# Design review: an antibody Fv against a Roadblock/LAMTOR2 domain

The target was a Roadblock/LAMTOR2 domain-containing protein from a Nitrospirota bacterium.

Target sequence: MDVEKLKDIFLDIKNSVNGIKEVLVITEDGFPVVSTLEAGDEEVRYTAGGAILCNAGQRGVTELNLGEIEAVVTIGTEGYFVLAPVASEMYMMIIASSNVALGMVLMKLRKAVPVVRDEFRGRLERR

Starting Fv, numbered sequentially along each chain: VH: QVQLVESGGGLVQPGGSLRLSCAASGFTFSYYHMSWVRQAPGKGLEWVSAIHPTSTDIYYADSVKGRFTISRDNSKNTLYLQMNSLRAEDTAVYYCARIQFDSEVLSLSFVWGQGTLVTVSS VL: QSALTQPASVSGSPGQSITISCTGTSSDIGSLFGVSWYQQHPGKAPKLMIYGDSNRASGVSNRFSGSKSGNTASLTISGLQAGDEADYYCSSYVPRTGSHVFGTGTKVEIK

All structures and outcomes here were predicted by computation, not measured in an assay.

## 1. VH Y31→R

VH Y31, in CDR-H1, rested against target D41. The Y31→R mutant's predicted affinity for the target increased, and it became the best design so far. The arginine lay against target G40, and VH S103 gained contact with target V33. A positive charge may have suited the acidic neighborhood of target D41, although no salt bridge appeared.

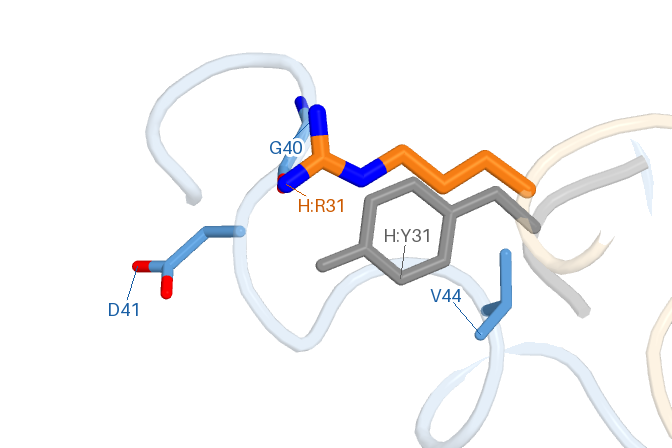
VH Y31→R near target G40, D41 and V44, with the old side chain gray, the new one orange and target residues blue. Throughout, dashed lines are the polar contacts of just the one model drawn; a bond that most other predictions lack is treated as absent in the text.

## 2. VL G30→N + L32→I

In CDR-L1, VL G30 grazed target L124, while VL L32 packed against the helical target residues F120, R123 and L124 and made a backbone hydrogen bond to R123. The predicted effect on affinity was detrimental, and the pair was dropped.

VL N30 still only grazed target L124. VL I32 added contact with target M90 and a backbone hydrogen bond to target R127, while VH S103 left target V33. These contacts did not explain the decline.

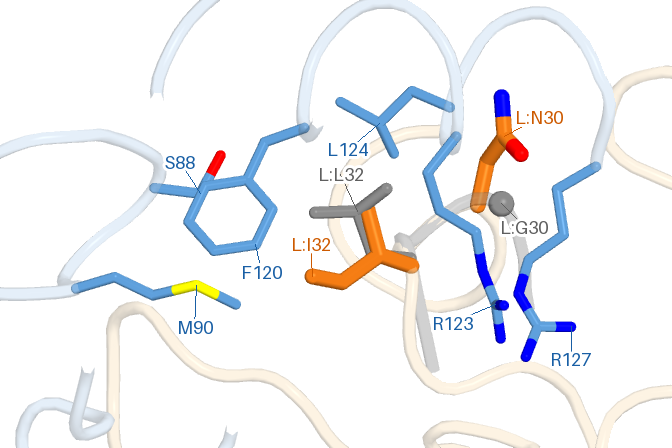
VL G30→N + L32→I beside target M90, F120, R123, L124 and R127.

## 3. VL L32→I

VL L32, seated against target F120, R123 and L124, was next changed alone. Following L32→I, the binder was expected to bind more tightly, and the substitution was carried forward. Isoleucine kept those contacts and reached target M90, which VL F33 stopped touching. Its shape may have fitted this largely hydrophobic patch better in this particular background. The comparison also implicated VL G30→N in the previous mutant's decline.

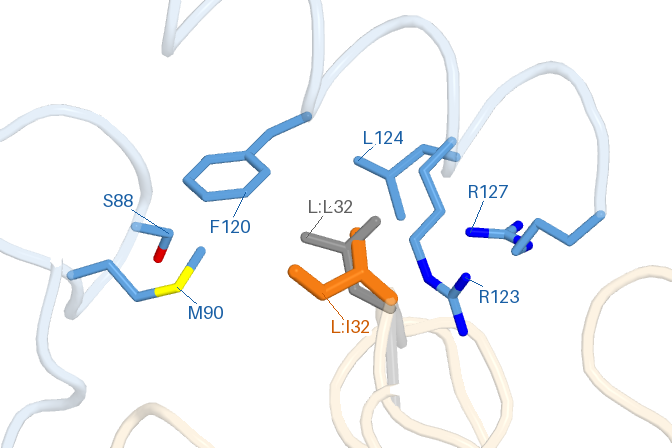
VL L32→I beside target M90, F120, R123 and L124.

## 4. VH H33→F

VH H33, in CDR-H1, hydrogen-bonded to the backbone of target D29 and leaned on F31 in the same target loop. Against the best design so far, the computed outcome of H33→F was strongly negative for binding, so histidine stayed. The mutant could not be placed reliably on the target, leaving its contacts unknown. Phenylalanine's inability to make the side-chain hydrogen bond was a plausible cause.

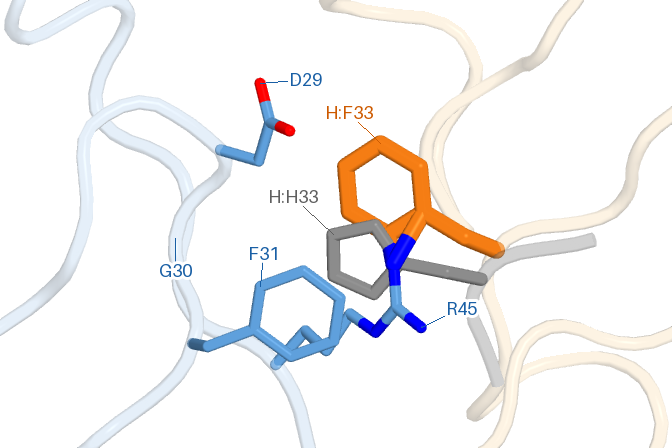
VH H33→F with target D29, G30, F31 and R45.

## 5. VL R96→Y

VL R96, in CDR-L3, lay against target E89. Following R96→Y, the binder was predicted to bind much more weakly, and arginine was retained. Tyrosine only brushed target E28 and E89. Both loop residues are acidic, so the substitution probably removed a useful charge attraction along with the packing.

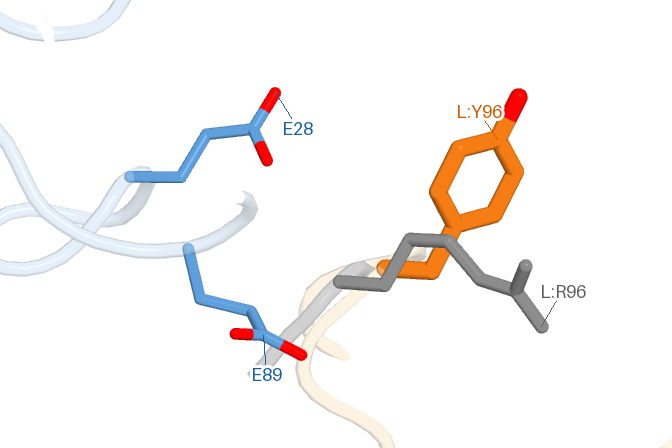
VL R96→Y with target E28 and E89.

## 6. VL F33→Y

VL F33, in CDR-L1, contacted T27 on a target strand. The F33→Y mutant was modelled as a worse binder than the best design so far and was set aside. Tyrosine hydrogen-bonded to target T27 and D29, but VH D57, Y59 and F101 lost their respective contacts with target G49, D29 and P32. Accommodating the hydroxyl may have shifted the Fv at a cost greater than the new bonds repaid.

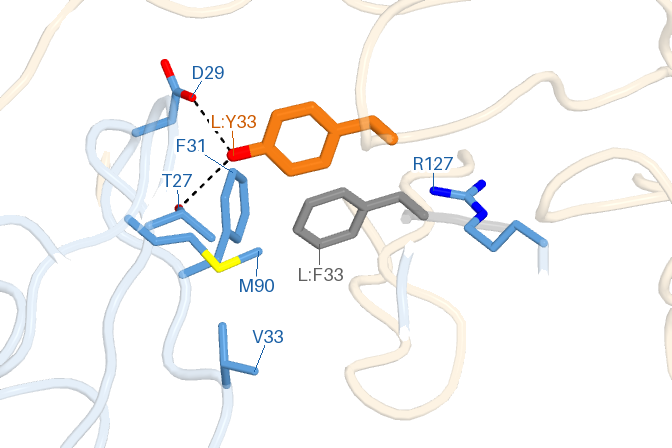
VL F33→Y with target T27, D29, F31 and M90.

## 7. VH L106→I

VH L106, in CDR-H3, touched target M1, V33 and R123. The L106→I mutant's predicted affinity decreased sharply, and leucine stayed. Isoleucine kept target M1 and V33 but lost R123, and CDR-H2 lost contacts with target T47, A48 and G49. Branching closer to the backbone may have hindered the reach to target R123 and altered how VH sat.

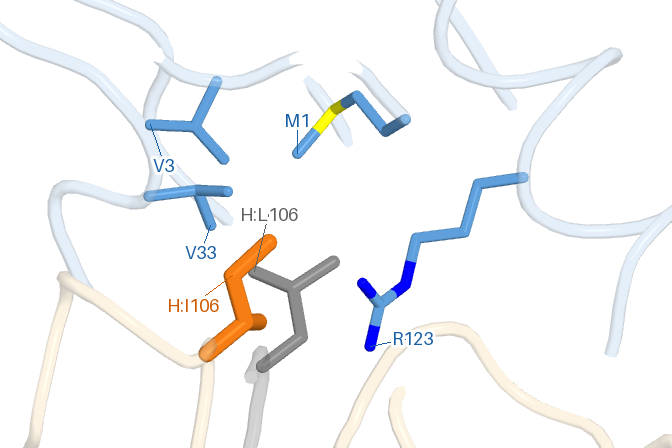
VH L106→I with target M1, V3, V33 and R123.

## 8. VH S55→G + D57→L

In CDR-H2, VH S55 had no lasting target contact, and VH D57 hydrogen-bonded to the backbone of target G49. The computed effect on affinity was highly beneficial, and both substitutions were carried forward.

VH G55 made no stable contact either, while VH L57 lightly touched target D29 and the helical residues A48, A51, I52 and N55. VH H52 and T54 gained packing against target V44, although VH T56 left target A48 and VH L106 left target V33. Leucine may have suited this partly nonpolar surface and relieved repulsion from target D29, and glycine may have let the loop settle. Neither substitution was tested alone.

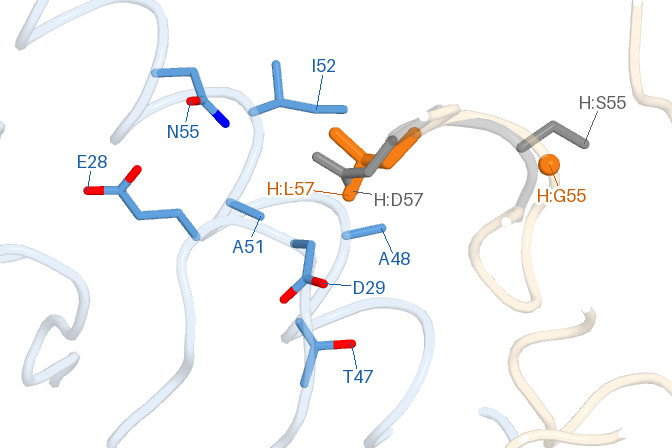
VH S55→G + D57→L with target D29, A48, A51, I52 and N55.

## 9. VH H33→F

Alongside the revised CDR-H2, VH H33 still bonded to the backbone of target D29 and touched target F31. Following H33→F, this binder was expected to bind less tightly, and it was not kept. Phenylalanine packed against target G30 and F31 without the hydrogen bond, suggesting that aromatic packing could not replace the polar contact.

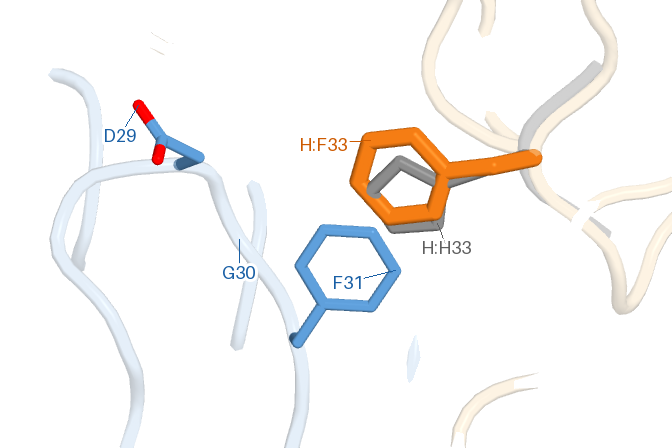
VH H33→F with target D29, G30 and F31.

## 10. VH Q100→T

VH Q100, in CDR-H3, made no persistent contact with the target. Compared with the best design so far, the computed outcome of Q100→T was flat for binding, and glutamine remained. Threonine did not engage the target either, which probably explained the tolerance.

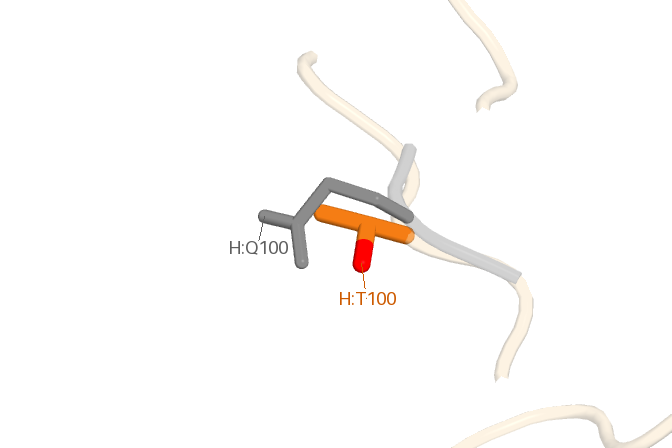
VH Q100→T, with no target residue near enough to be drawn.

## 11. VL I32→L

VL I32 sat against target M90, F120, R123 and L124, with backbone hydrogen bonds to R123 and R127. Following I32→L, the binder was predicted to bind about as strongly as before, and isoleucine stayed. Leucine reproduced those contacts, and VL F33 regained target M90. Isoleucine's earlier advantage therefore appeared to depend on the rest of the design.

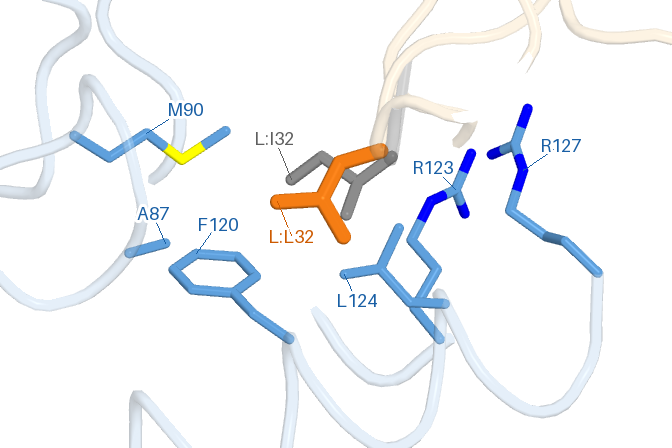
VL I32→L with target M90, F120, R123, L124 and R127.

## 12. VL I32→Y

Tyrosine next replaced VL I32 at the patch of target M90, F120, R123 and L124. The mutant was modelled as about as good a binder as the best design so far and did not displace it. The ring reached target A87, but packing against target R123 and the backbone bond to target R127 were lost. The patch seemed to have room for a larger side chain, with gains and losses balancing.

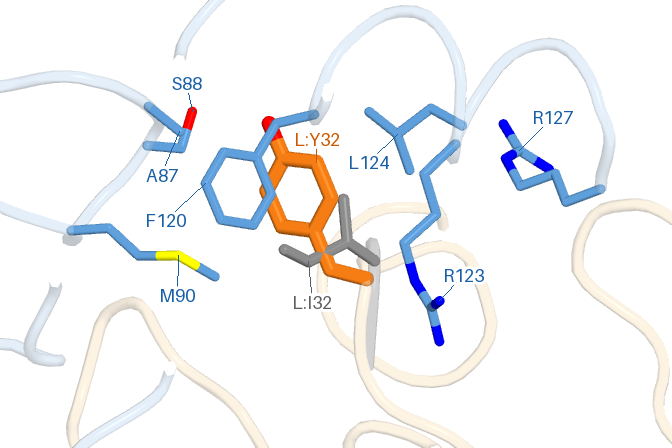
VL I32→Y with target A87, M90, F120, R123 and L124.

## 13. VL P95→G

VL P95, in CDR-L3, rested on target E89. The P95→G mutant's predicted affinity was roughly maintained, and proline was kept. Glycine only skimmed target E89. Elsewhere, contacts with target V33 and M90 were gained while some with target F31 and P32 were lost. Proline's packing and rigidity appeared dispensable here.

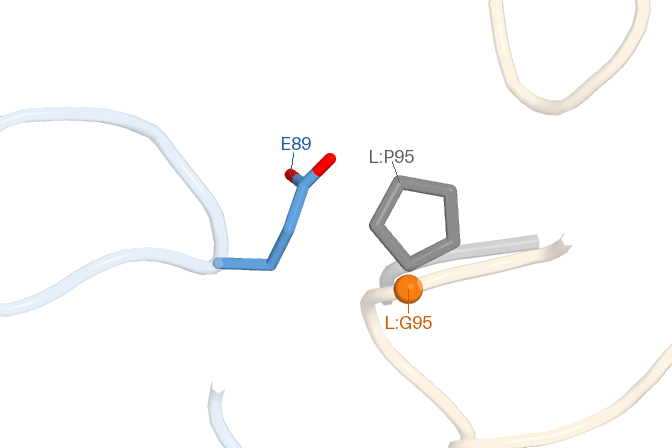
VL P95→G beside target E89.

## 14. VH F101→I + VL P95→R

VH F101, in CDR-H3, spanned target F31, P32 and V33, while VL P95 touched target E89. The predicted effect on affinity was severely detrimental, and neither substitution was kept.

VH I101 held only target F31, and VL R95 made glancing contact with target S88, E89 and L124 without a salt bridge. Losing the broad aromatic ring was a plausible cause, but the bulky arginine could also have contributed, since tolerance of glycine at VL 95 said little about a large charged residue.

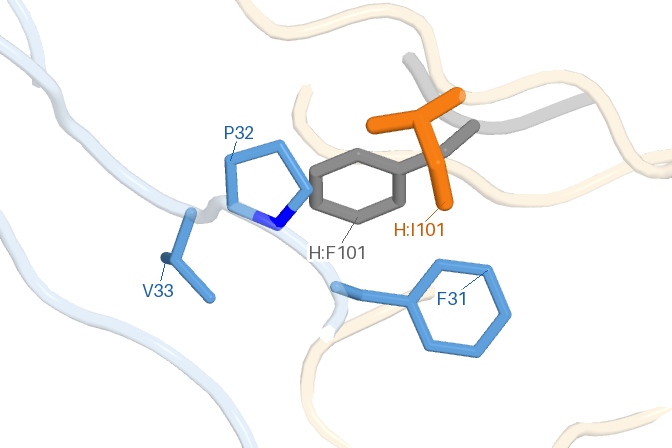
VH F101→I with target F31, P32 and V33.

## 15. VH H33→V

Valine replaced VH H33, the partner of target F31 and the target D29 backbone. Following H33→V, the binder was expected to bind far less tightly, and the mutant was discarded. No dependable bound arrangement emerged. Valine offers neither a side-chain hydrogen bond nor a ring, which may explain why it fared worse than phenylalanine in the same background.

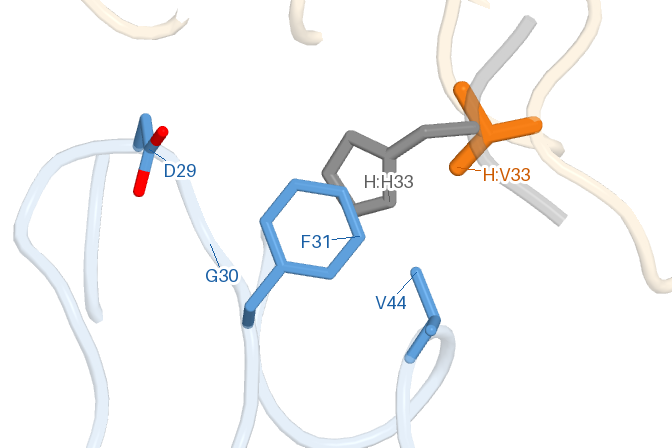
VH H33→V with target D29, G30, F31 and V44.

## 16. VH L106→N + VL F33→Y

VH L106 contacted target M1 and R123, while VL F33 touched target T27 and made a backbone hydrogen bond to target R127. Following both substitutions, the binder was predicted to bind much more weakly, and the pair was rejected.

VH N106 kept only target R123, and VL Y33 traded its contacts for target M90. VL I32 also lost target F120, and VL Y93 lost packing against target D29 and F31. Added polarity at both sites may have disturbed the packing. VL F33→Y had been unfavorable in an earlier background, but the asparagine's share could not be separated.

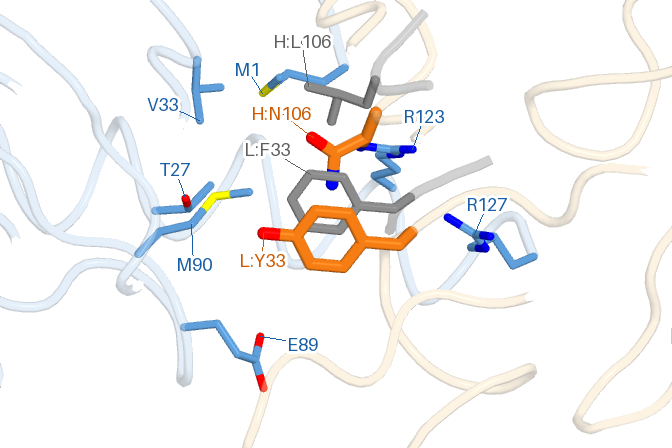
VH L106→N + VL F33→Y with target M1, T27, M90, R123 and R127.

## 17. VH H33→F + I99→V

VH H33 and the CDR-H3 residue VH I99 both touched target F31, and the histidine also bonded to the backbone of target D29. Against the best design so far, the computed outcome was negative for binding, and the pair was not adopted. VH F33 packed against target G30 and F31, and VH V99 still reached target F31. VH Y59 gained a hydrogen bond to the target D29 backbone, apparently without making up for the one histidine had supplied.

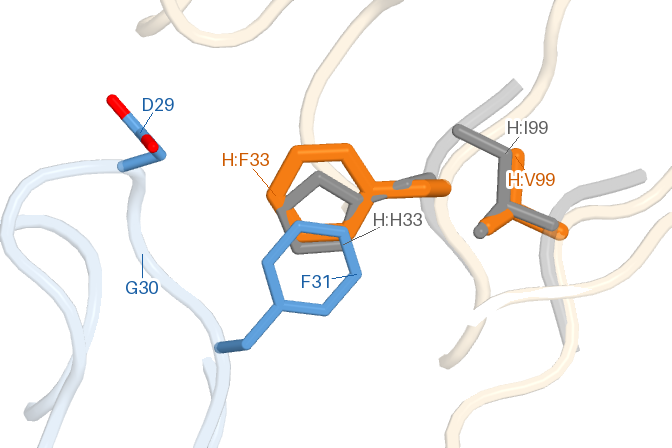
VH H33→F + I99→V with target D29, G30 and F31.

## The final design and what the predictions favored

The best design overall was mutant 8, carrying VH Y31→R + S55→G + D57→L and VL L32→I. It was predicted to bind far better than the starting Fv, and its interface was modelled with confidence.

Final sequence: VH: QVQLVESGGGLVQPGGSLRLSCAASGFTFSRYHMSWVRQAPGKGLEWVSAIHPTGTLIYYADSVKGRFTISRDNSKNTLYLQMNSLRAEDTAVYYCARIQFDSEVLSLSFVWGQGTLVTVSS VL: QSALTQPASVSGSPGQSITISCTGTSSDIGSIFGVSWYQQHPGKAPKLMIYGDSNRASGVSNRFSGSKSGNTASLTISGLQAGDEADYYCSSYVPRTGSHVFGTGTKVEIK

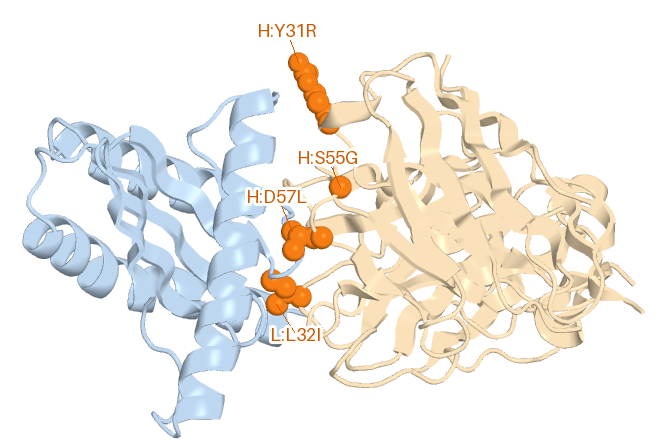
The final complex, with the target pale blue, the binder pale orange and side chains that differ from the start as orange spheres.

The predictions favored a binder that enclosed the target loop from D29 to P32. VH H33, I99, F101 and L108 and VL Y93 surrounded target F31, while VH H33 and VL Y93 hydrogen-bonded to target D29. Histidine at VH 33 outperformed both replacements. An aromatic ring at VH 101 also looked worth keeping, though that evidence came from a double mutant.

Along the helical target surface from V44 to N55, the predictions favored VH G55 and L57 together, with VH H52, P53 and T54 providing the closer packing. Near target R123, they favored leucine at VH 106 and accepted isoleucine, leucine or tyrosine at VL 32. Target R127 was held by CDR-L1 backbone bonds and a salt bridge from VL D53. Arginine was preferred to tyrosine at VH 31 and VL 96, both near acidic target residues.

The substitutions to avoid were those removing VH H33 or VL R96, along with VH L106→I, VL F33→Y and probably VL G30→N. VH Q100→T and VL P95→G made little difference. Neither a conservative swap nor an extra hydrogen bond ensured better predicted binding, particularly when contacts elsewhere were lost.